User: Which surface of the bacterial small ribosomal subunit protein bS16 does this nanobody cover?

Target: MAVRIRLKRMGRKNRAFYRICAFDAREERDGRSIEQLGTYDPMEKEESKKVVLKRERIEYWISVGAKPTETVASILKKNKILFKK

Starting nanobody: QVQLVETGGGLVQTGGSLRLSCKASGRTDEIIAMGWFRQAPGKERDFVAKILWRIGHTTYADSVKGRFTISRDNASNMVYLLMNNLKPEDTAVYYCAALVVLSYNFEKESDYDYWGQGTQVTVSS

This is the structural model for those sequences.
């Protein structure tokens, strides 16, 4: 099973809020996630609260071959989860 | 910097068992995962097993599944490889490796950041 780690948009028009989730790569955009791995709130005023990550679960999925999108990879890097290129 | 030292290699008969140990020292708080690799003469370093440091999830190469067990002791910074039902084709230098920068799937030699000196395992017929 191929797994992607990508954002799922939540919230309303003009109030973006995202879940960071593992998905089966064969699922459509509206498909069900396998697991929630965190959140990203771009409108949160306190920088330390913009991103919440389940670090151990992210490490697990990466260890079994899950691939984050470029956007998720950027978020993870900024939050001290580093990747080799 | 992380330093790794393997012990426990030796000569064993086919069907026998060995337990390898790897002591990690230095900046061990940075370790994300530990792994074992092996290199037979004239061959590349091949993946044997890996363990996620925090949660203990393990992964094995197909050739060793059911025979080898990787484990860790976070308190002592030790990683172990228990090798049962050894075969002549398991003869190799075994290397402990540490991953401190996450990589996808991290089952390749190039994925790991620090290496031990290796310990010889020889399985006689």
């Amino acid at each position: 099973m191929a797994v992607r780690i990508r954002l799922k948009r939540m919230g309303r028009k003009n109030r973006a809020f995202y879940r960071i989730c593992a998905f089966d790569a064969r699922e459509e955009r509206d498909g069900r996630s396998i697991e929630q791995l965190g959140t990203y709130d771009p409108m949160e005023k306190e920088e330390s609260k913009k991103v919440v990550l389940k670090r151990e679960r992210i490490e697990y999925w990466i260890s079994v071959g899950a691939k984050p999108t470029e956007t998720v990879a950027s978020i993870l890097k900024k939050n001290k989860i580093l990747f080799k290129k | 910097q992380v330093q790794l030292v393997e012990t426990g290699g030796g000569l064993v008969q086919t069907g026998g068992s060995l337990r390898l140990s790897c002591k990690a020292s230095g900046r061990t708080d940075e370790i994300i995962a530990m792994g074992w690799f092996r290199q037979a003469p004239g061959k590349e370093r091949d993946f044997v097993a890996k363990i996620l440091w925090r949660i203990g999830h393990t992964t094995y190469a197909d050739s060793v599944k059911g025979r080898f067990t990787i484990s860790r002791d976070n308190a002592s910074n030790m990683v172990y490889l228990l090798m049962n039902n050894l075969k002549p084709e398991d003869t190799a230098v075994y290397y402990c490796a540490a991953l401190v920068v996450l990589s996808y799937n991290f089952e390749k030699e190039s994925d790991y950041d620090y290496w031990g000196q290796g310990t010889q395992v020889t399985v006689s017929s």

Reply: It covers a helical face around the target's Glu56 to Ser63, the following loop from Gly65 to Pro68, and the tail around Leu82 to Lys84. All structures and binding outcomes here are computed, not measured. Numbering is sequential along each chain, with no antibody scheme. Mutations are always in the binder, and the residues they touch are the target's. Each variant is compared with the parent, the best design so far.

User: In CDR3, Tyr104 rests against the target's Ile62, Lys67, Pro68 and Phe83, while Ser110 grazes Lys84. Should I expect Tyr104Gln with Ser110Trp to boost binding?

Reply: No, expect a steep decline. No reliable bound structure emerges. Polar glutamine may suit that largely nonpolar patch poorly, though the bulky tryptophan could also be responsible.

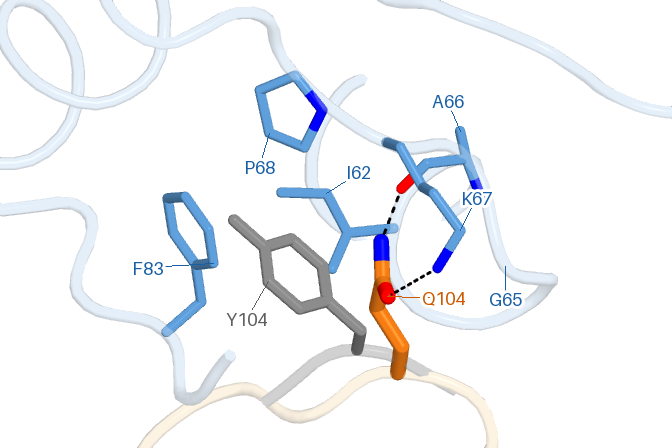
Tyr104Gln near the target's Ile62, Lys67, Pro68 and Phe83, with the old side chain gray, the new one orange and target residues blue. Only one of the repeated predictions is pictured each time, with dashes for its possible hydrogen bonds; only those that persist from model to model count as bonds in the text.

User: Asp113 in CDR3 forms a salt bridge with the target's Lys84, which Ser110 brushes. Do Ser110Asn and Asp113Pro cost us any predicted binding?

Reply: Yes, a large loss is predicted, and the binder's placement is uncertain. Proline removes the negative charge and constrains the backbone, making it the likelier cause.

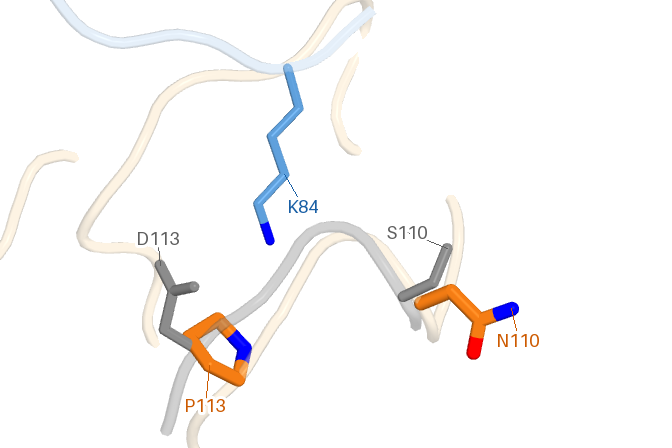
Asp113Pro and Ser110Asn beside the target's Lys84.

User: Ser103 lies against the target's Lys84. Asn105 touches Gly65 and makes a backbone hydrogen bond with Ile62. How does Ser103Ala with Asn105Gly stack up against the parent?

Reply: Ahead on predicted binding, so it becomes the parent. Ala103 only skims Ile62 and Lys84, and Gly105 keeps the backbone bond while losing the Gly65 contact. Glycine may let CDR3 settle more easily against the helix end, but either mutation could be helping.

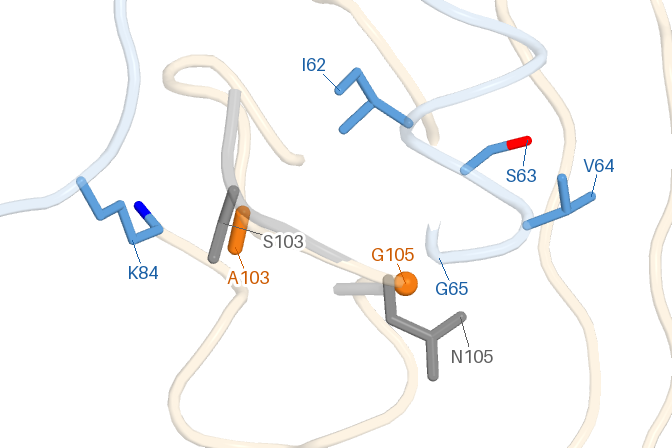
Asn105Gly and Ser103Ala with the target's Ile62, Gly65 and Lys84.

User: Ile32 in CDR1 contacts the target's Glu59, and Leu52 in CDR2 sits on Tyr60 and Ser63. Are Ile32Tyr and Leu52Arg expected to increase affinity?

Reply: No, a large decrease is expected, without a trustworthy model of the complex. Both replacements are larger and may crowd the helix, and arginine brings charge to an uncharged contact.

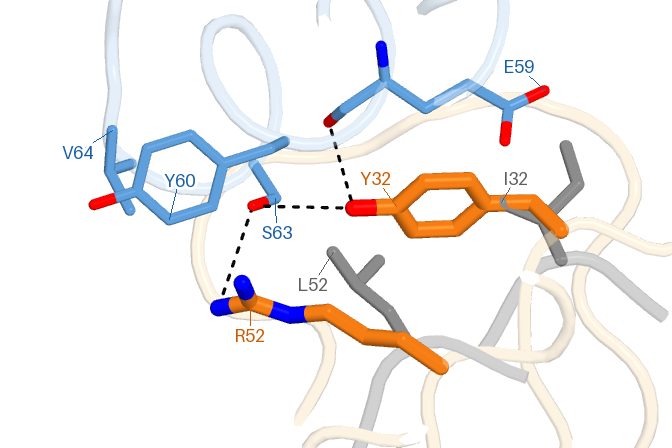
Leu52Arg and Ile32Tyr facing the target's Glu59, Tyr60 and Ser63.

User: Leu102 in CDR3 nestles against the target's Ile62 and Phe83, and its backbone hydrogen-bonds with Leu82 and Lys84. Tyr104 still covers Ile62, Lys67, Pro68 and Phe83. Should I expect a boost from Leu102Val with Tyr104Asp?

Reply: No, a sharp decline is likely, and the binding mode is unresolved. Valine has less reach and aspartate is costly to bury, so both may weaken the hydrophobic packing.

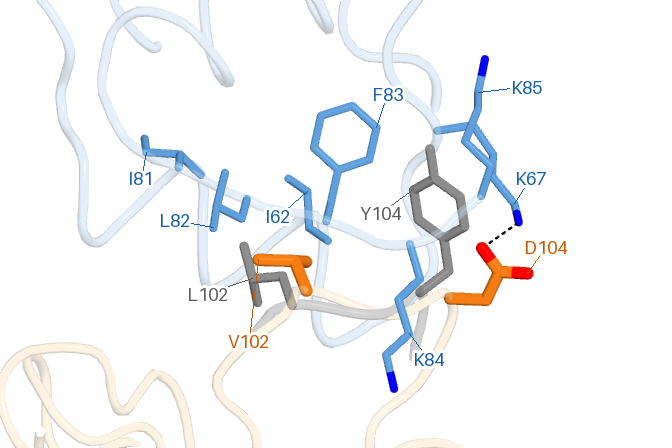
Leu102Val and Tyr104Asp among the target's Ile62, Lys67 and Phe83.

User: Leu102 pairs with the backbone of the target's tail, and Gly105 with that of Ile62. Do Leu102Pro and Gly105Asp cost us anything?

Reply: Yes, predicted binding falls heavily, leaving no dependable pose. Proline lacks an amide hydrogen, which could break the pairing with the tail, and aspartate may fit poorly where glycine sat.

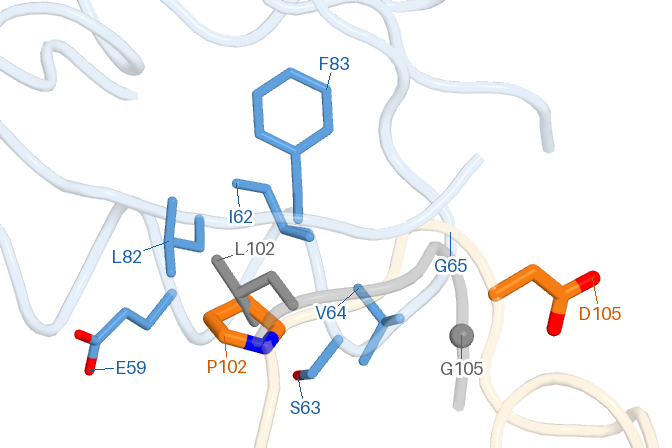
Leu102Pro and Gly105Asp near the target's Ile62, Gly65, Leu82 and Phe83.

User: Val101 touches the target's Leu82, Phe83 and Lys84, with a hydrogen bond to Lys84. Tyr104 lies on Ile62, Lys67, Pro68 and Phe83. How does Val101Tyr with Tyr104Ile compare with the parent?

Reply: It is predicted to be ahead, and both mutations carry forward. Tyr101 lies along Leu82 and Lys84 without that hydrogen bond, and Ile104 meets Gly65 and Lys67. The binder's Arg54 gains contact with the target's Arg55, while the binder's Asp111 loses a hydrogen bond to Lys84. The sparser contacts don't explain the gain, though a compact nonpolar residue may sit more comfortably on the target's loop.

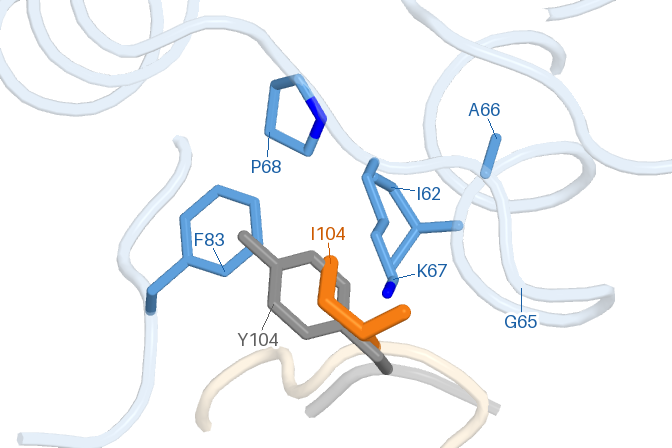
Tyr104Ile beside the target's Gly65, Lys67, Pro68 and Phe83.

User: The binder's Ile55, in CDR2, leans on the target's Glu56, and Phe106 on Ile62 and Ser63. Are Ile55Ser and Phe106Met expected to raise affinity?

Reply: Yes, an increase is expected, making this the new parent. Ser55 hardly reaches Glu56, and Met106 keeps only Ser63. Serine may be better suited beside an acidic residue, or flexible methionine may fit the helix more easily, but the contacts don't settle it.

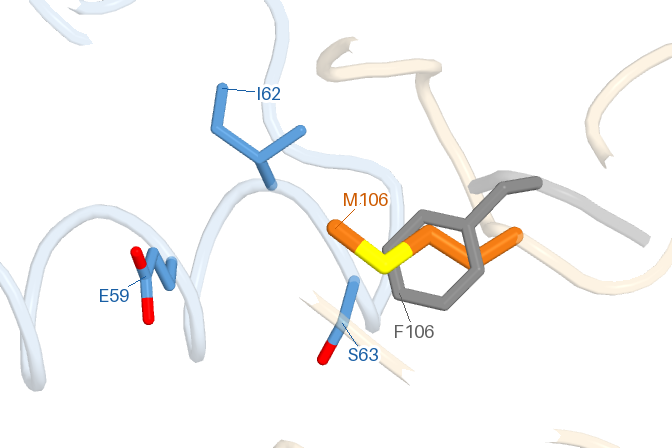
Phe106Met by the target's Glu59, Ile62 and Ser63.

User: Arg54 in CDR2 forms a salt bridge with the target's Glu59 and touches Glu56 and the similarly charged Arg55. His57 rests on Tyr60. Should I expect Arg54Tyr with His57Phe to boost binding?

Reply: No, expect a decline. Tyr54 just grazes Glu56, while Phe57 keeps Tyr60 and adds Val64. Losing the salt bridge probably outweighs any extra packing.

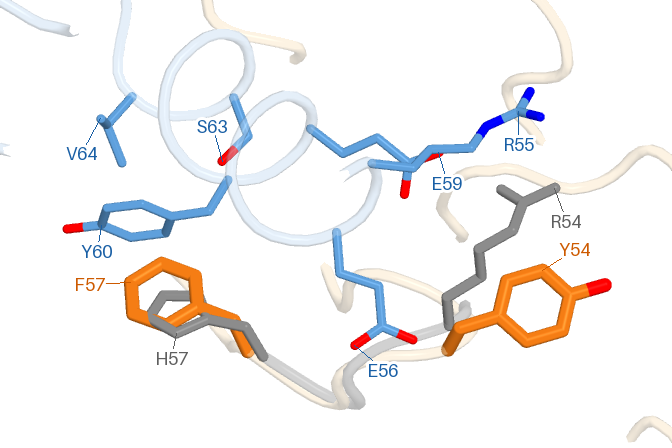
Arg54Tyr and His57Phe along the target's Glu56, Glu59, Tyr60 and Val64.

User: Leu102 now contacts the target's Ile62, Ile81 and Phe83, and Ser110 still skims Lys84. Do Leu102Glu and Ser110Arg cost us binding?

Reply: Yes, a severe loss is predicted, with no credible docked arrangement. The likelier reason is that glutamate would put a charge among hydrophobic side chains.

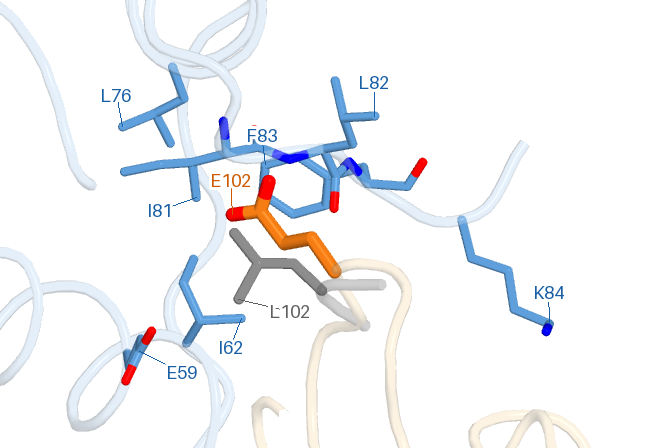
Leu102Glu, laid onto the parent's pose, near the target's Ile62, Ile81 and Phe83.

User: Ile104 touches the target's Gly65 and Lys67, and Gly105 bonds to the Ile62 backbone. Where does Ile104Tyr with Gly105Glu stand against the parent?

Reply: Far behind in predicted binding. Tyr104 spreads over Ile62, Ala66, Lys67, Pro68 and Phe83, and Glu105 keeps the backbone bond and touches Gly65. The binder's Arg54 and Leu102 also press on Glu59. The added contact may come with strain, or with an acid placed unfavorably near backbone carbonyls at the helix end.

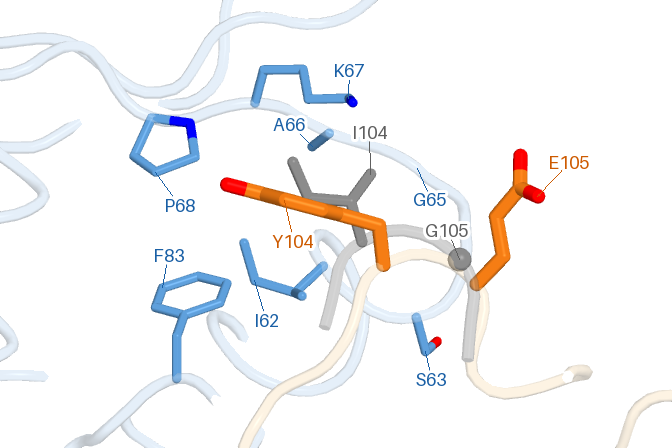
Ile104Tyr and Gly105Glu with the target's Ile62, Gly65, Pro68 and Phe83.

User: Arg54 pairs with the target's Glu59, and Ile104 sits on Gly65 and Lys67. Are Arg54Lys and Ile104Ser expected to increase affinity?

Reply: No, a decrease is expected. Lys54 stays near Arg55 and Glu56 but loses the salt bridge, suggesting that positive charge alone is not enough. Ser104 keeps Gly65 and hydrogen-bonds to the Ala66 backbone, but gives up packing on Lys67. Either loss could matter.

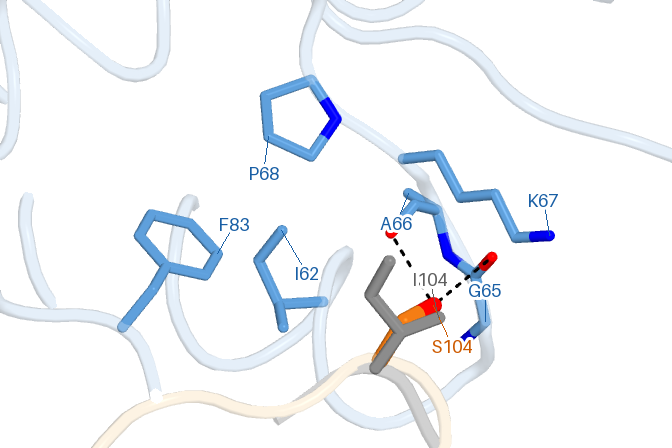
Ile104Ser beside the target's Gly65, Ala66 and Lys67.

User: Tyr101 lies along the target's Leu82 and Lys84, and Asp113 pairs with that lysine. Should I expect a boost from Tyr101Phe with Asp113Glu?

Reply: No, expect about the same binding, so the parent stays. Phe101 keeps both contacts and adds Phe83, Glu113 preserves the salt bridge, and the binder's Ser110 gains a hydrogen bond to Lys84. Retaining a ring and an acid seems sufficient.

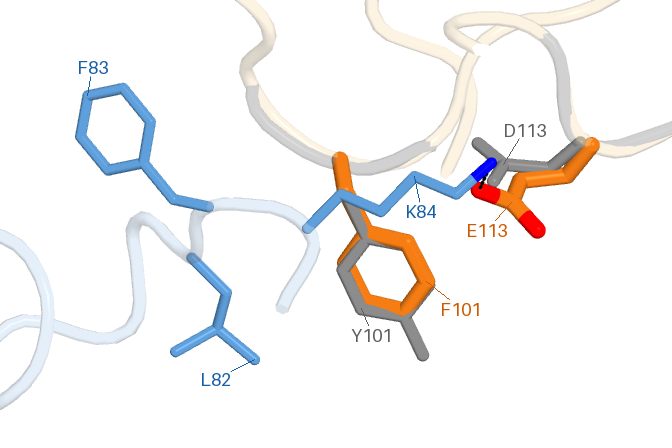
Tyr101Phe and Asp113Glu with the target's Leu82, Phe83 and Lys84.

User: Ile104 meets the target's Gly65 and Lys67, and Gly105 holds the Ile62 backbone. Do Ile104Tyr and Gly105Asn, the starting residues, cost us anything?

Reply: Yes, predicted binding drops. Tyr104 regains its original contacts, Asn105 adds a hydrogen bond to the Gly65 backbone, and the binder's Arg54 and Leu102 again press on Glu59. The smaller pair may simply fit with less strain.

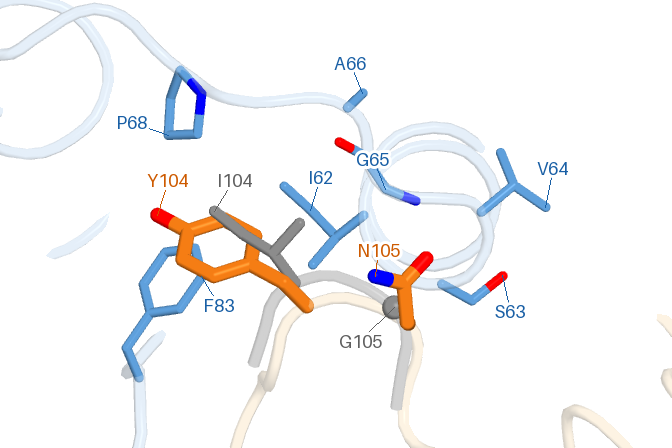
Ile104Tyr and Gly105Asn near the target's Ile62, Gly65, Pro68 and Phe83.

User: Leu102 sits among the target's Ile62, Ile81 and Phe83, with Ser110 at the fringe of Lys84. How does Leu102Tyr with Ser110Glu stack up?

Reply: Roughly level in the predictions, so the parent is kept. Tyr102 retains leucine's packing and backbone bonds and adds Glu59 and Leu82, while Glu110 scarcely meets Lys84. The binder's Ile104 picks up Ala66 and Phe83, and Arg54 leaves the target's Arg55. The hydrophobic site apparently has room for a ring.

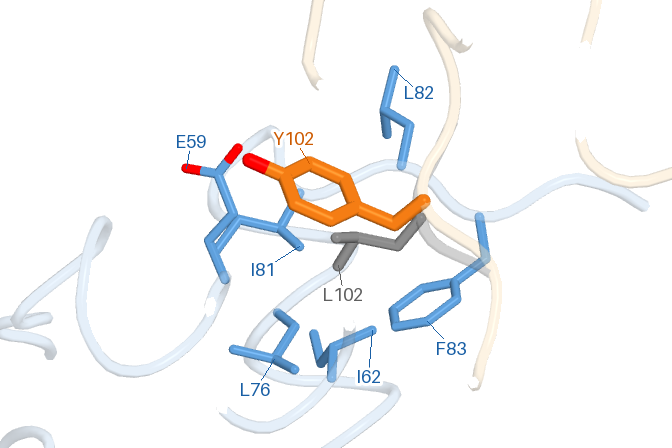
Leu102Tyr among the target's Glu59, Ile62, Ile81, Leu82 and Phe83.

User: Ile32 touches the target's Glu59, and Ser110 brushes Lys84. Are Ile32Val and Ser110Lys expected to improve affinity?

Reply: No, little change is expected, and neither carries forward. Val32 still reaches Glu59, and Lys110 remains peripheral. With either charge tolerated at 110, the earlier losses involving that position more plausibly come from the accompanying mutations.

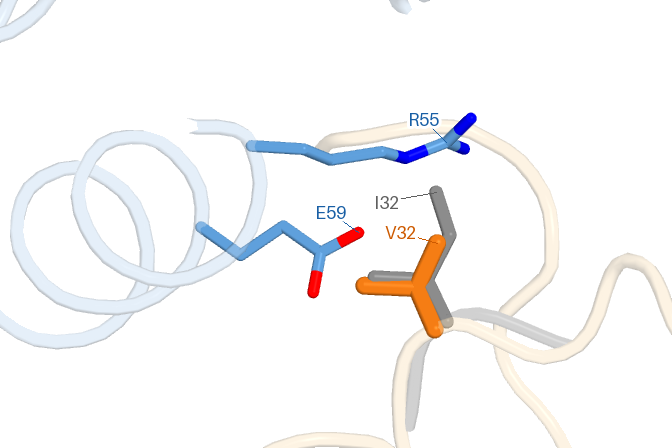
Ile32Val beside the target's Arg55 and Glu59.

User: Ile104 rests on the target's Gly65 and Lys67, and Met106 on Ser63. Should I expect Ile104Gln with Met106Val to boost binding?

Reply: No, expect a large decline. Gln104 hydrogen-bonds to the backbone of Gly65 and Ala66 but loses Lys67, and Val106 keeps Ser63. The binder's Gly105 gains a backbone bond to Ser63 and Arg54 presses on Glu59, while Leu102 loses Ile81. New hydrogen bonds may not repay lost nonpolar packing, since those groups could already bond with water.

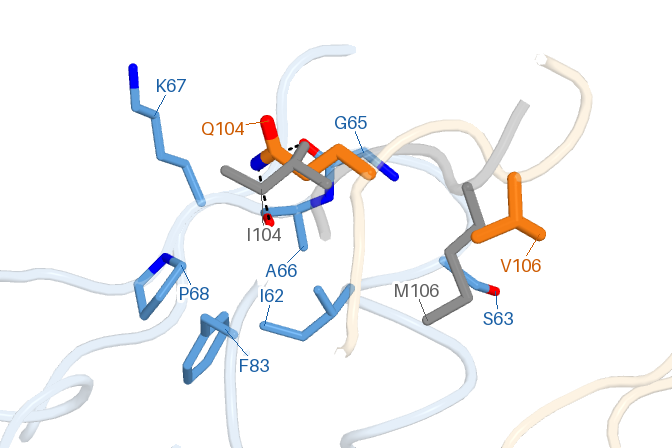
Ile104Gln and Met106Val near the target's Ser63, Gly65, Ala66 and Lys67.

User: Tyr101 covers the target's Leu82 and Lys84, and Ile104 covers Gly65 and Lys67. Do Tyr101Glu and Ile104Tyr cost us binding?

Reply: Yes, a loss is predicted. Glu101 touches only Lys84, without a salt bridge. Tyr104 returns to Ile62, Lys67, Pro68 and Phe83, and the binder's Leu102 gains Glu59. Losing the Leu82 contact may hurt, although every return to Tyr104 also falls behind, always alongside another mutation.

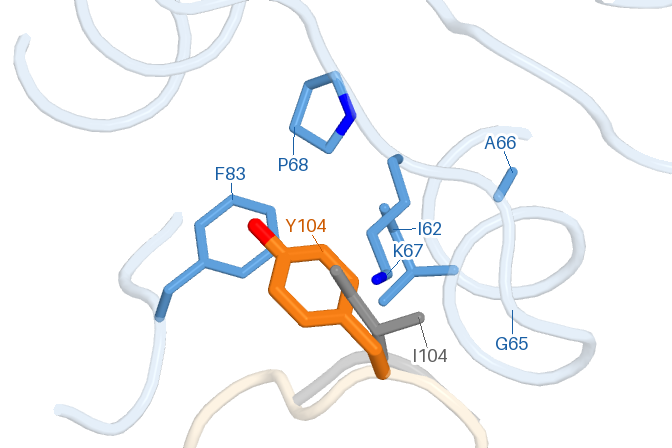
Ile104Tyr with the target's Ile62, Lys67, Pro68 and Phe83.

User: Which design is best overall?

Reply: The one combining Ile55Ser, Val101Tyr, Ser103Ala, Tyr104Ile, Asn105Gly and Phe106Met. It is predicted to bind far better than the start, with a confidently modelled interface.

Final nanobody: QVQLVETGGGLVQTGGSLRLSCKASGRTDEIIAMGWFRQAPGKERDFVAKILWRSGHTTYADSVKGRFTISRDNASNMVYLLMNNLKPEDTAVYYCAALVYLAIGMEKESDYDYWGQGTQVTVSS

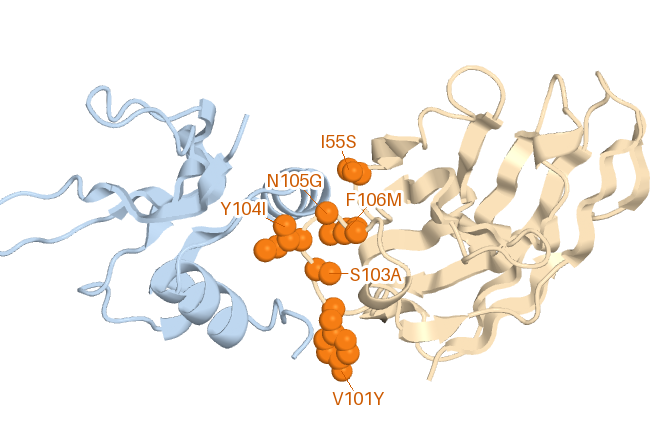
The whole final complex, target pale blue and binder pale orange, with side chains that differ from the start as orange spheres.

User: What does this target want from a binder?

Reply: The mutations come in pairs, so single-position preferences are inferences. The predictions favor a CDR3 held by backbone bonds, from position 102 to the target's Leu82 and Lys84 and from 105 to Ile62. They favor leucine or tyrosine at 102 against Ile62, Ile81 and Phe83, an aromatic ring at 101, isoleucine at 104 and glycine at 105, with alanine at 103 and methionine at 106.

They also favor keeping both salt bridges, from the binder's Arg54 to Glu59 and from an acid at 113 to Lys84. Along the target's helix, the best design keeps the binder's Leu52 and His57 on Tyr60, Lys50 bonded to the Ser63 backbone, and a small serine at 55. Position 32 accepts isoleucine or valine, and 110 appears permissive.

The predictions argue against proline at 102 or 113, valine or glutamate at 102, polar residues at 104, acids at 101 or 105, and enlarging 32 and 52 together. Extra contacts alone do not reliably improve predicted binding.